# Nanobody substitutions against zinc finger CCCH domain-containing protein 7A-like

The target is zinc finger CCCH domain-containing protein 7A-like isoform X1, from Tetrapoda.

Target sequence: MSSVSEERRKRQQSIKEGLQFIQSPLSYPGTQEQYAVYLRALVRNLFNEGNDVYRECDWNSSISQYTEALNIADYAKSEEILIHKEIIEKLLINRIACYSIMVSF

Starting nanobody, numbered sequentially along the chain: EVQLVESGGGLVQPGGSLRLSCAASGVTLSDNTVGWFRQAPGKGREFVATHRRVKSSVRTNYADSVKGRFTISRDNAGNSVYLQMNSLRAEDTAVYYCLFLIFPDPDVVPAEYYWGQGTQVTVSS

Folding the sequences together gives this model.
């Protein structure tokens, strides 16, 4: 069994749990700084999953992952938590790359 | 200059087999993504299969419609990609294209990409 497959499954589960939490009425039980770490990790996980899906040539799903990451970044701003500008720029660039390759048909 | 040259298409009876080849020049396959797409008349180009390496592991993916019948493989020494197609059906009739994606930066997916010219596969009685 490859540890890469297990690591990806853990990432996918973390994404699912994170998105379910954000959509729930529950308050985060930790500090503001702990919540910032939580949201930044969620954005990074969505970015990495989007990249893996892109490499599998499922560009529609990749767009969905990047778009969800950008939505989380907007949500984090409403909680006064800033997602690093570098990853936001990469999300935008990579989403454009998905559109670009899809129109090259 | 990067060139991808497909071969191995043709006319085959239902239930038959074909092996498609895609020879790359001007670029090394290495750990990049290679894949096959197909386009039937009047339809868009659809995903068939991908082959990529992730660290020391190989990852392959297939469209549901071809799982168990088609096998993608690569030969890095020969700089080539193959698609073994078994148990062919009329609905497999299409022009088959190979795709080569190059990722110079692991965090940046705006990859250089190259399409082959296509090879016709016709499954007919």
């Amino acid at each position: 069994m490859s540890s890469v497959s297990e690591e990806r499954r853990k990432r996918q589960q973390s994404i699912k749990e994170g998105l379910q939490f954000i959509q729930s009425p529950l308050s985060y039980p930790g500090t503001q700084e702990q919540y910032a770490v939580y949201l930044r990790a969620l954005v990074r996980n969505l970015f990495n999953e989007g990249n893996d899906v892109y490499r599998e040539c499922d560009w529609n799903s990749s767009i969905s992952q990047y778009t969800e990451a950008l939505n989380i970044a907007d949500y984090a701003k409403s909680e006064e938590i800033l997602i690093h500008k570098e990853i936001i720029e990469k999300l935008l660039i990579n989403r454009i790359a998905c559109y670009s390759i899809m129109v090259s048909f | 200059e990067v060139q991808l040259v497909e071969s191995g298409g043709g006319l085959v009876q239902p239930g038959g087999s074909l092996r498609l080849s895609c020879a790359a020049s001007g670029v090394t396959l290495s750990d990049n993504t290679v894949g096959w797409f197909r386009q039937a008349p009047g339809k868009g180009r659809e995903f068939v299969a991908t082959h990529r390496r992730v660290k020391s592991s190989v990852r392959t993916n297939y469209a549901d419609s071809v799982k168990g019948r088609f096998t993608i493989s690569r030969d890095n020494a020969g700089n080539s990609v193959y698609l073994q197609m078994n148990s062919l059906r009329a609905e497999d009739t299409a022009v088959y294209y190979c795709l080569f994606l190059i990722f110079p930066d692991p965090d940046v997916v705006p990859a250089e990409y190259y399409w082959g010219q296509g090879t016709q596969v016709t499954v007919s009685s």

Every structure and binding outcome here is a computational prediction, and none comes from an assay.

## Trial 1: K55R

The binder's K55, in CDR2, has no lasting contact with the target. Does K55R reduce predicted binding?

Result: No, predicted binding holds. The arginine only grazes target V4, apparently too little to matter. The starting design remains the current lead.

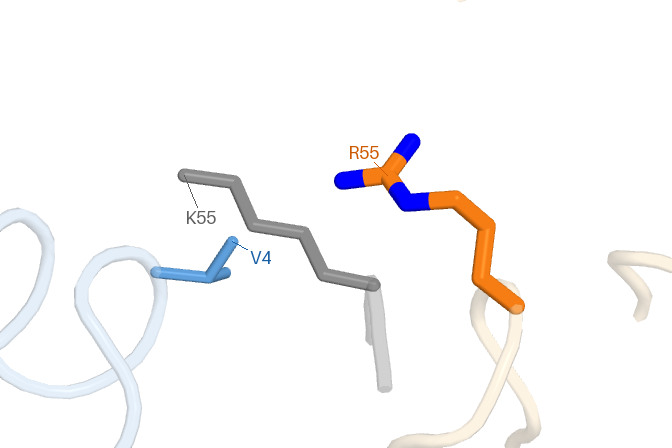
K55R near target V4, with the old binder overlaid on the new pose, the old side chain gray, the new one orange and target residues blue. In every panel, a dashed line is a polar contact in that particular model; some don't hold up in repeat predictions, and the text doesn't count them.

## Trial 2: D105N

In CDR3, the binder's D105 brushes target R55. What does D105N do to target engagement?

Result: Probably nothing, so the lead stays. The asparagine makes no stable contact, and binder P110 leaves target A97. The aspartate's charge seems dispensable.

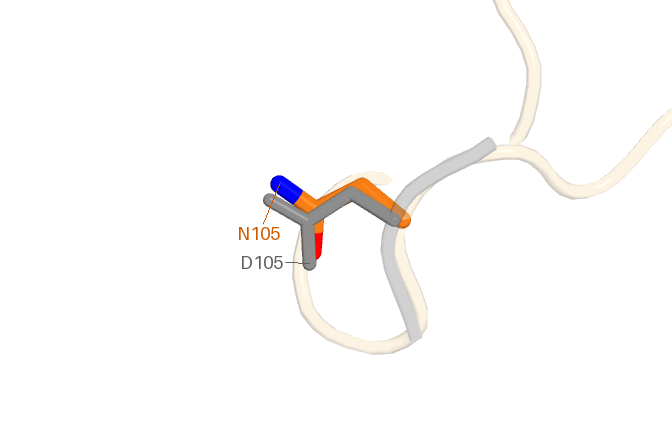
D105N, with no target residue close enough to be drawn.

## Trial 3: L101F

The binder's L101, in CDR3, rests against target C57. Does L101F weaken or strengthen binding?

Result: It weakens predicted binding and is dropped. The binder can no longer be placed reliably, perhaps because a rigid ring fits this spot less well than leucine.

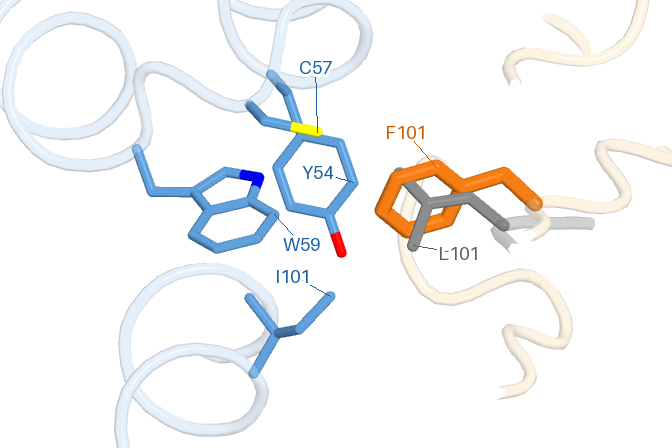
L101F with target Y54, C57, W59 and I101.

## Trial 4: R52I

The binder's R52, in CDR2, forms a salt bridge with target D52 and lies against target R55, close to the like charges of that residue and target R8. Would R52I compromise the binder's hold?

Result: Unlikely; the predicted hold stays about the same, and the lead is unchanged. Isoleucine sits against target R55 and E56. Losing repulsion may offset losing the salt bridge.

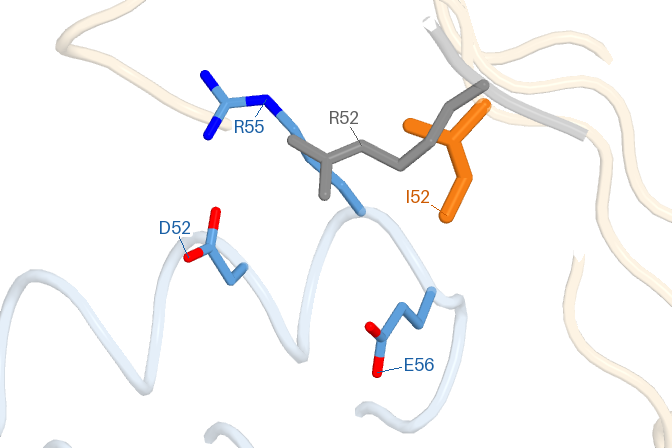
R52I with target D52, R55 and E56.

## Trial 5: T33I and F103M

The binder's T33, in CDR1, hydrogen-bonds to the backbone of target R55, while its F103, in CDR3, lies against target Y54 and R55. Do T33I and F103M together disrupt association?

Result: Yes, predicted association suffers, and neither is kept. The pose becomes uncertain. Removing the hydroxyl, the aromatic ring or both could be responsible.

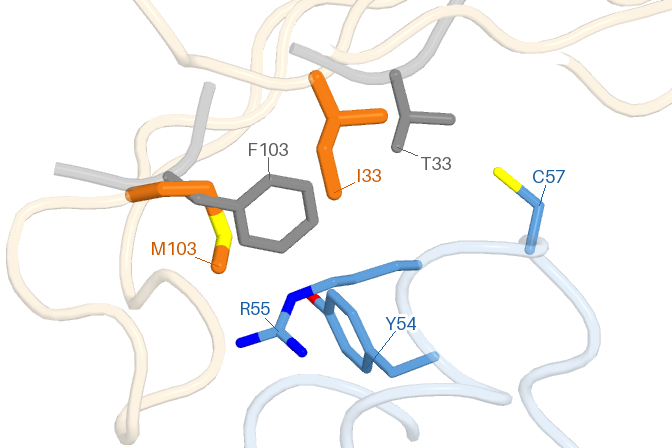
F103M and T33I with target Y54, R55 and C57.

## Trial 6: F103W

F103W puts a larger ring at the same binder position, beside target Y54 and R55. Does it tend to improve or spoil binding?

Result: It improves predicted binding and becomes the current lead. The pose shifts, with tryptophan meeting target N51, Y54 and N94 and forming a backbone hydrogen bond with target R55. Binder L101 gains target Y54, while binder P106 trades its hydrogen bond to target R55 for packing there and on target N51. The broader ring may seat CDR3 better against these helices.

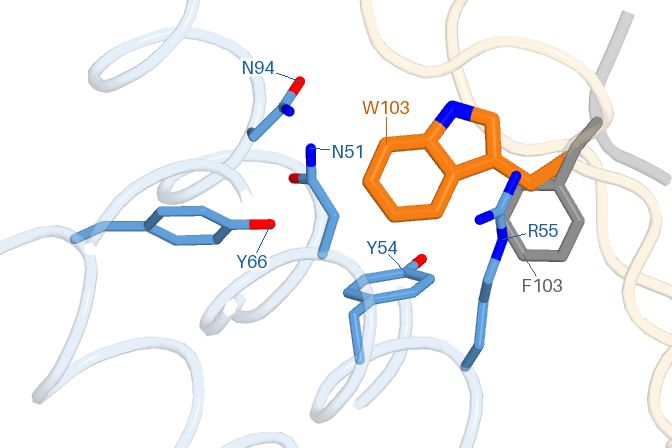
F103W with target N51, Y54, R55, Y66 and N94.

## Trial 7: T50I and D105S

The binder's T50, in CDR2, touches target E56 and C57, and its D105 skims target R55. Do T50I and D105S reduce binding?

Result: Yes, predicted binding falls sharply, with no dependable pose, and both are discarded. The tolerance of D105N casts suspicion on crowding by isoleucine, but neither substitution is tested alone.

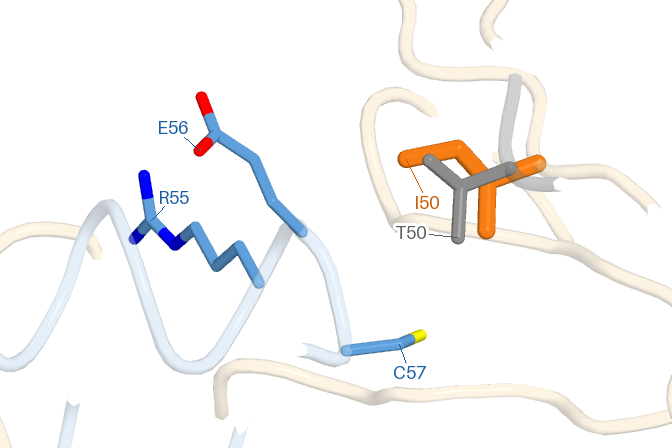
T50I with target R55, E56 and C57.

## Trial 8: S57N and P110G

In the current lead, neither S57 in CDR2 nor P110 in CDR3 keeps a stable target contact. What follows for engagement from S57N with P110G?

Result: Probably stronger engagement, and both are carried forward. Asparagine lightly touches target S2 and V4, and glycine grazes target Y54 and A97. Binder P106 regains its hydrogen bond to target R55 and binder L99 reaches target I101, though W103 loses much of its new footing. Glycine may let the loop resettle, but the credit cannot be divided.

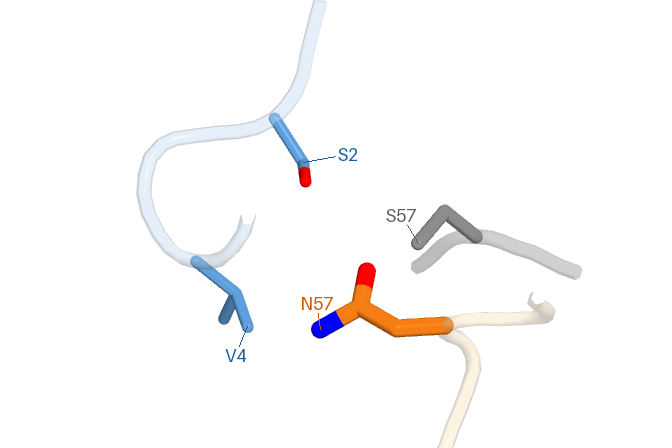
S57N with target S2 and V4.

## Trial 9: G35F and L101R

The binder's G35, in CDR1, makes no regular target contact, and its L101 now leans on target Y54. Do G35F and L101R weaken or strengthen binding?

Result: They greatly weaken predicted binding, and the lead stays. No trustworthy pose emerges. A ring where there was no side chain could clash, and a charge could be costly in leucine's nonpolar setting.

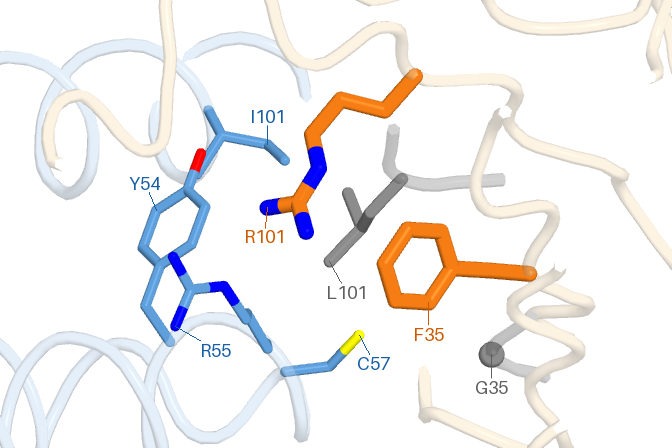
L101R and G35F with target Y54, R55, C57 and I101.

## Trial 10: R59S

The binder's R59, in CDR2, sits near another positive charge, target R8. Would R59S compromise the hold?

Result: Unlikely; the hold is predicted to tighten, making this the current lead. Serine has no persistent contact, and binder T50 loses target E56. Relief of repulsion is plausible, since this arginine had no salt bridge to compensate.

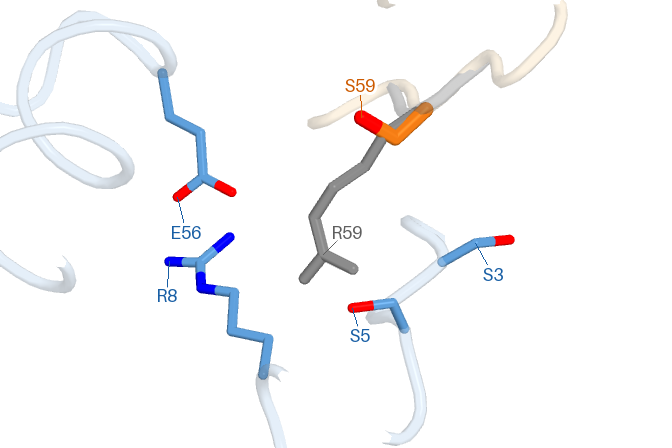
R59S with target S3, S5, R8 and E56.

## Trial 11: S59R and Y113N

The binder's S59 has no steady partner, while its Y113, in CDR3, lies against target I101 and S104. Do S59R and Y113N disrupt association?

Result: No, predicted association is promoted, and both enter the lead. Asparagine hydrogen-bonds to target Y54 and still touches target I101. The restored arginine is again near target R8, but now forms a salt bridge with target E56. Binder T33 and L101 gain packing against target R55, while G110 and W115 lose hydrogen bonds to target Y54 and S104, respectively.

This design differs from the trial 8 lead only by Y113N, so that substitution explains the gain between them, perhaps because a short amide suits the polar edge of target Y54.

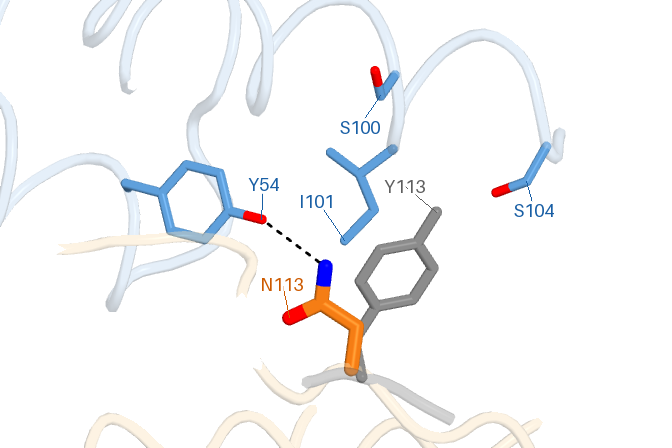
Y113N with target Y54, S100, I101 and S104.

## Trial 12: G110I

The binder's G110 just reaches target Y54 and A97. Does G110I tend to improve or spoil binding?

Result: It badly spoils predicted binding and is dropped. The binder finds no convincing placement. A branched side chain may lack room here, or restrict the loop's backbone.

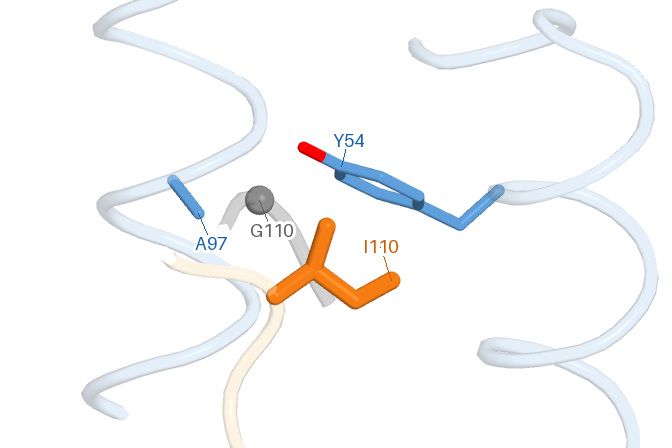
G110I with target Y54 and A97.

## Trial 13: L101M and N113Q

The binder's L101 nestles against target Y54 and R55, and its N113 hydrogen-bonds to target Y54 and touches target I101. Do L101M and N113Q reduce binding?

Result: No, predicted binding holds, and the lead is unchanged. Methionine contacts target Y54 and W59. Glutamine keeps the hydrogen bond but leaves target I101, which binder W115 picks up. Each substitution preserves the old chemistry, which may explain the tolerance.

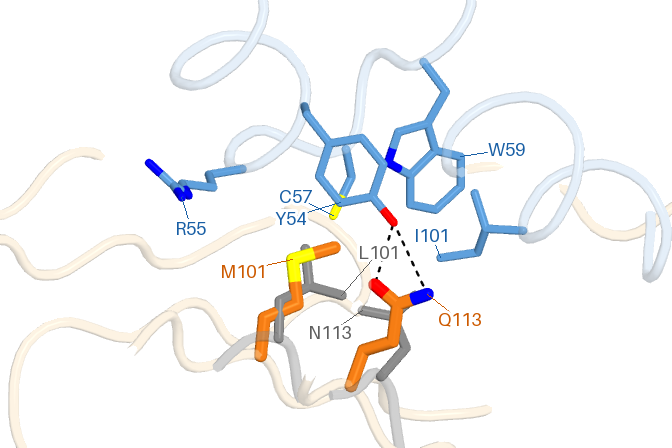
L101M and N113Q with target Y54, R55, C57, W59 and I101.

## Trial 14: R59Q and D107W

The binder's R59 pairs with target E56, near target R8. Its D107, in CDR3, forms salt bridges with target R44 and K90, lies against target F47 and K90, and makes a backbone hydrogen bond with target N94. What do R59Q and D107W do to engagement?

Result: Probably weaker engagement, so neither is kept. Glutamine only brushes target R8 and E56. Tryptophan retains the packing and backbone bond but cannot form salt bridges. Lost charge pairing is the likely cost, at either position or both.

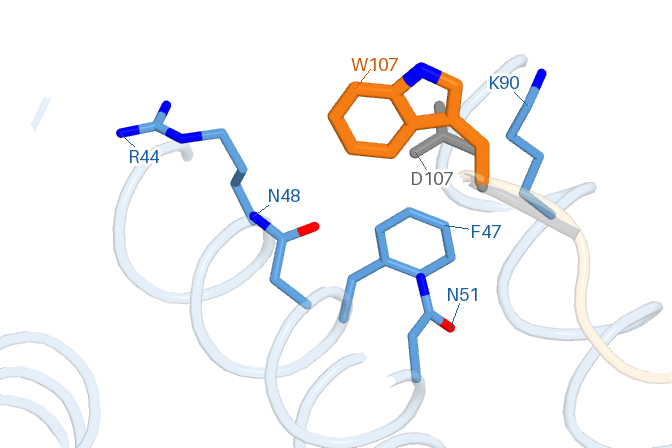
D107W with target R44, F47, N48, N51 and K90.

## Trial 15: L101R and N113D

The binder's L101 and N113 both contact target Y54, with L101 also on target R55 and N113 on target I101. Do L101R and N113D weaken or strengthen binding?

Result: Predicted binding weakens severely, the pose is unresolved, and the lead stays. Both add charge beside nonpolar surface. L101R now appears in two large losses, which is suggestive, though it is never tested alone.

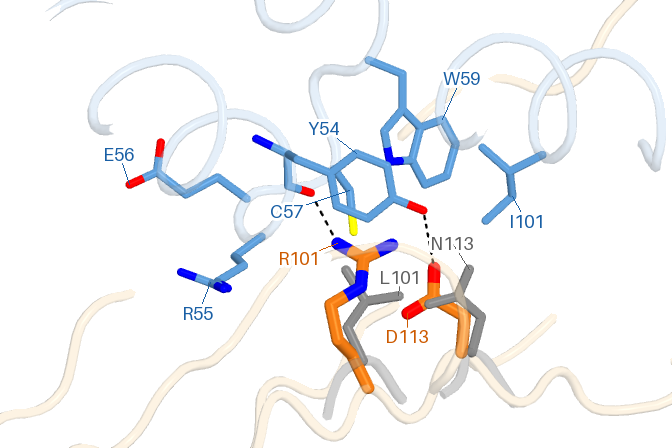
L101R and N113D with target Y54, R55, E56, C57, W59 and I101.

## Trial 16: P106W

The backbone of the binder's P106, in CDR3, hydrogen-bonds to target R55. Would P106W compromise the hold?

Result: Yes, the predicted hold is badly compromised, and the substitution is discarded. No reliable pose remains. Proline may shape the loop for that bond, and tryptophan may also be too bulky.

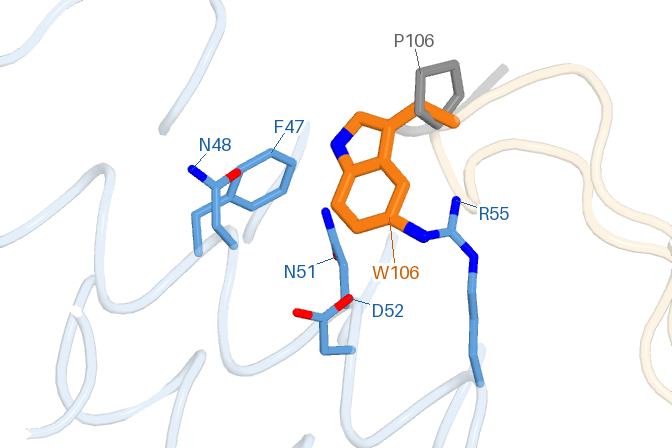
P106W with target F47, N48, N51, D52 and R55.

## Trial 17: L101I

L101I swaps the binder leucine lying against target Y54 and R55 for its isomer. Does it disrupt association?

Result: Yes, predicted association is heavily disrupted, with no settled pose, so leucine stays. Shape seems to matter beyond hydrophobicity: isoleucine branches next to the backbone, whereas leucine and the tolerated methionine do not.

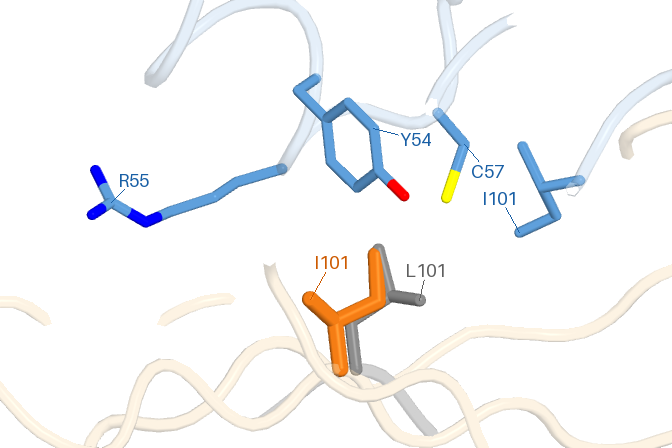
L101I with target Y54, R55, C57 and I101.

## Trial 18: V108L

The binder's V108, in CDR3, makes a backbone hydrogen bond to target R55. Does V108L tend to improve or spoil binding?

Result: It spoils predicted binding by a wide margin and is dropped. Leucine lies against target N51, Y54 and R55, but the hydrogen bond disappears. Binder V109 trades target N51 for K90, and binder R52 loses its packing and backbone bond with target D52. The longer side chain may push the loop out of position, so added packing need not help.

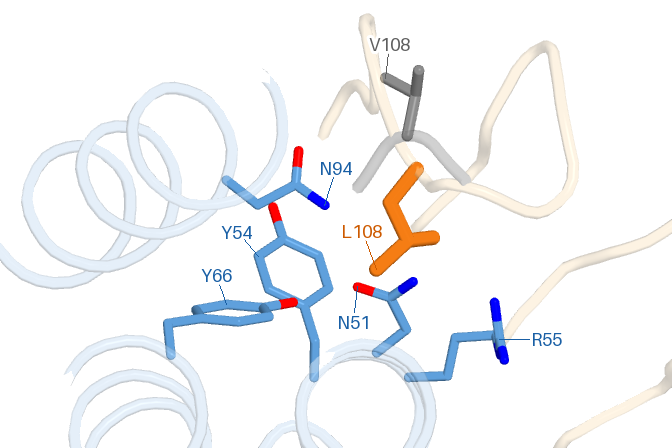
V108L with target N51, Y54, R55, Y66 and N94.

## The final design

The best design is the trial 11 lead, carrying S57N, F103W, P110G and Y113N. It is predicted to bind far better than the start, and its interface is modelled with confidence.

Final sequence: EVQLVESGGGLVQPGGSLRLSCAASGVTLSDNTVGWFRQAPGKGREFVATHRRVKSNVRTNYADSVKGRFTISRDNAGNSVYLQMNSLRAEDTAVYYCLFLIWPDPDVVGAENYWGQGTQVTVSS

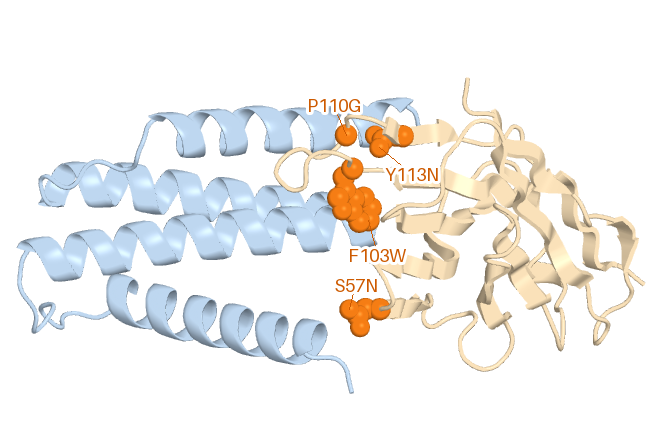
The whole final complex, with the target pale blue, the binder pale orange and side chains that differ from the start as orange spheres.

## What this target wants from a binder

The predictions favor an interface centred on target Y54 and R55. On the binder, that means a large aromatic at 103, leucine or perhaps methionine at 101, and an amide at 113 to hydrogen-bond with target Y54. They also favor keeping binder T33, P106 and V108, which hydrogen-bond with target R55, and V109, which lies against target N51, Y54 and N94.

Around this centre, binder F37, R45, T50, L99 and W115 cover the patch formed by target C57, W59 and F105. Charges appear most useful when partnered, as binder D107 is with target R44 and K90, and binder R59 with target E56. Binder positions 52, 55 and 105 each tolerate the single substitution tried there.

The predictions disfavor a ring or early branching at binder 101, and probably a charge there too. They also disfavor tryptophan at 106, leucine at 108 and isoleucine at 110, where this CDR3 seems to need compact residues that preserve its fit.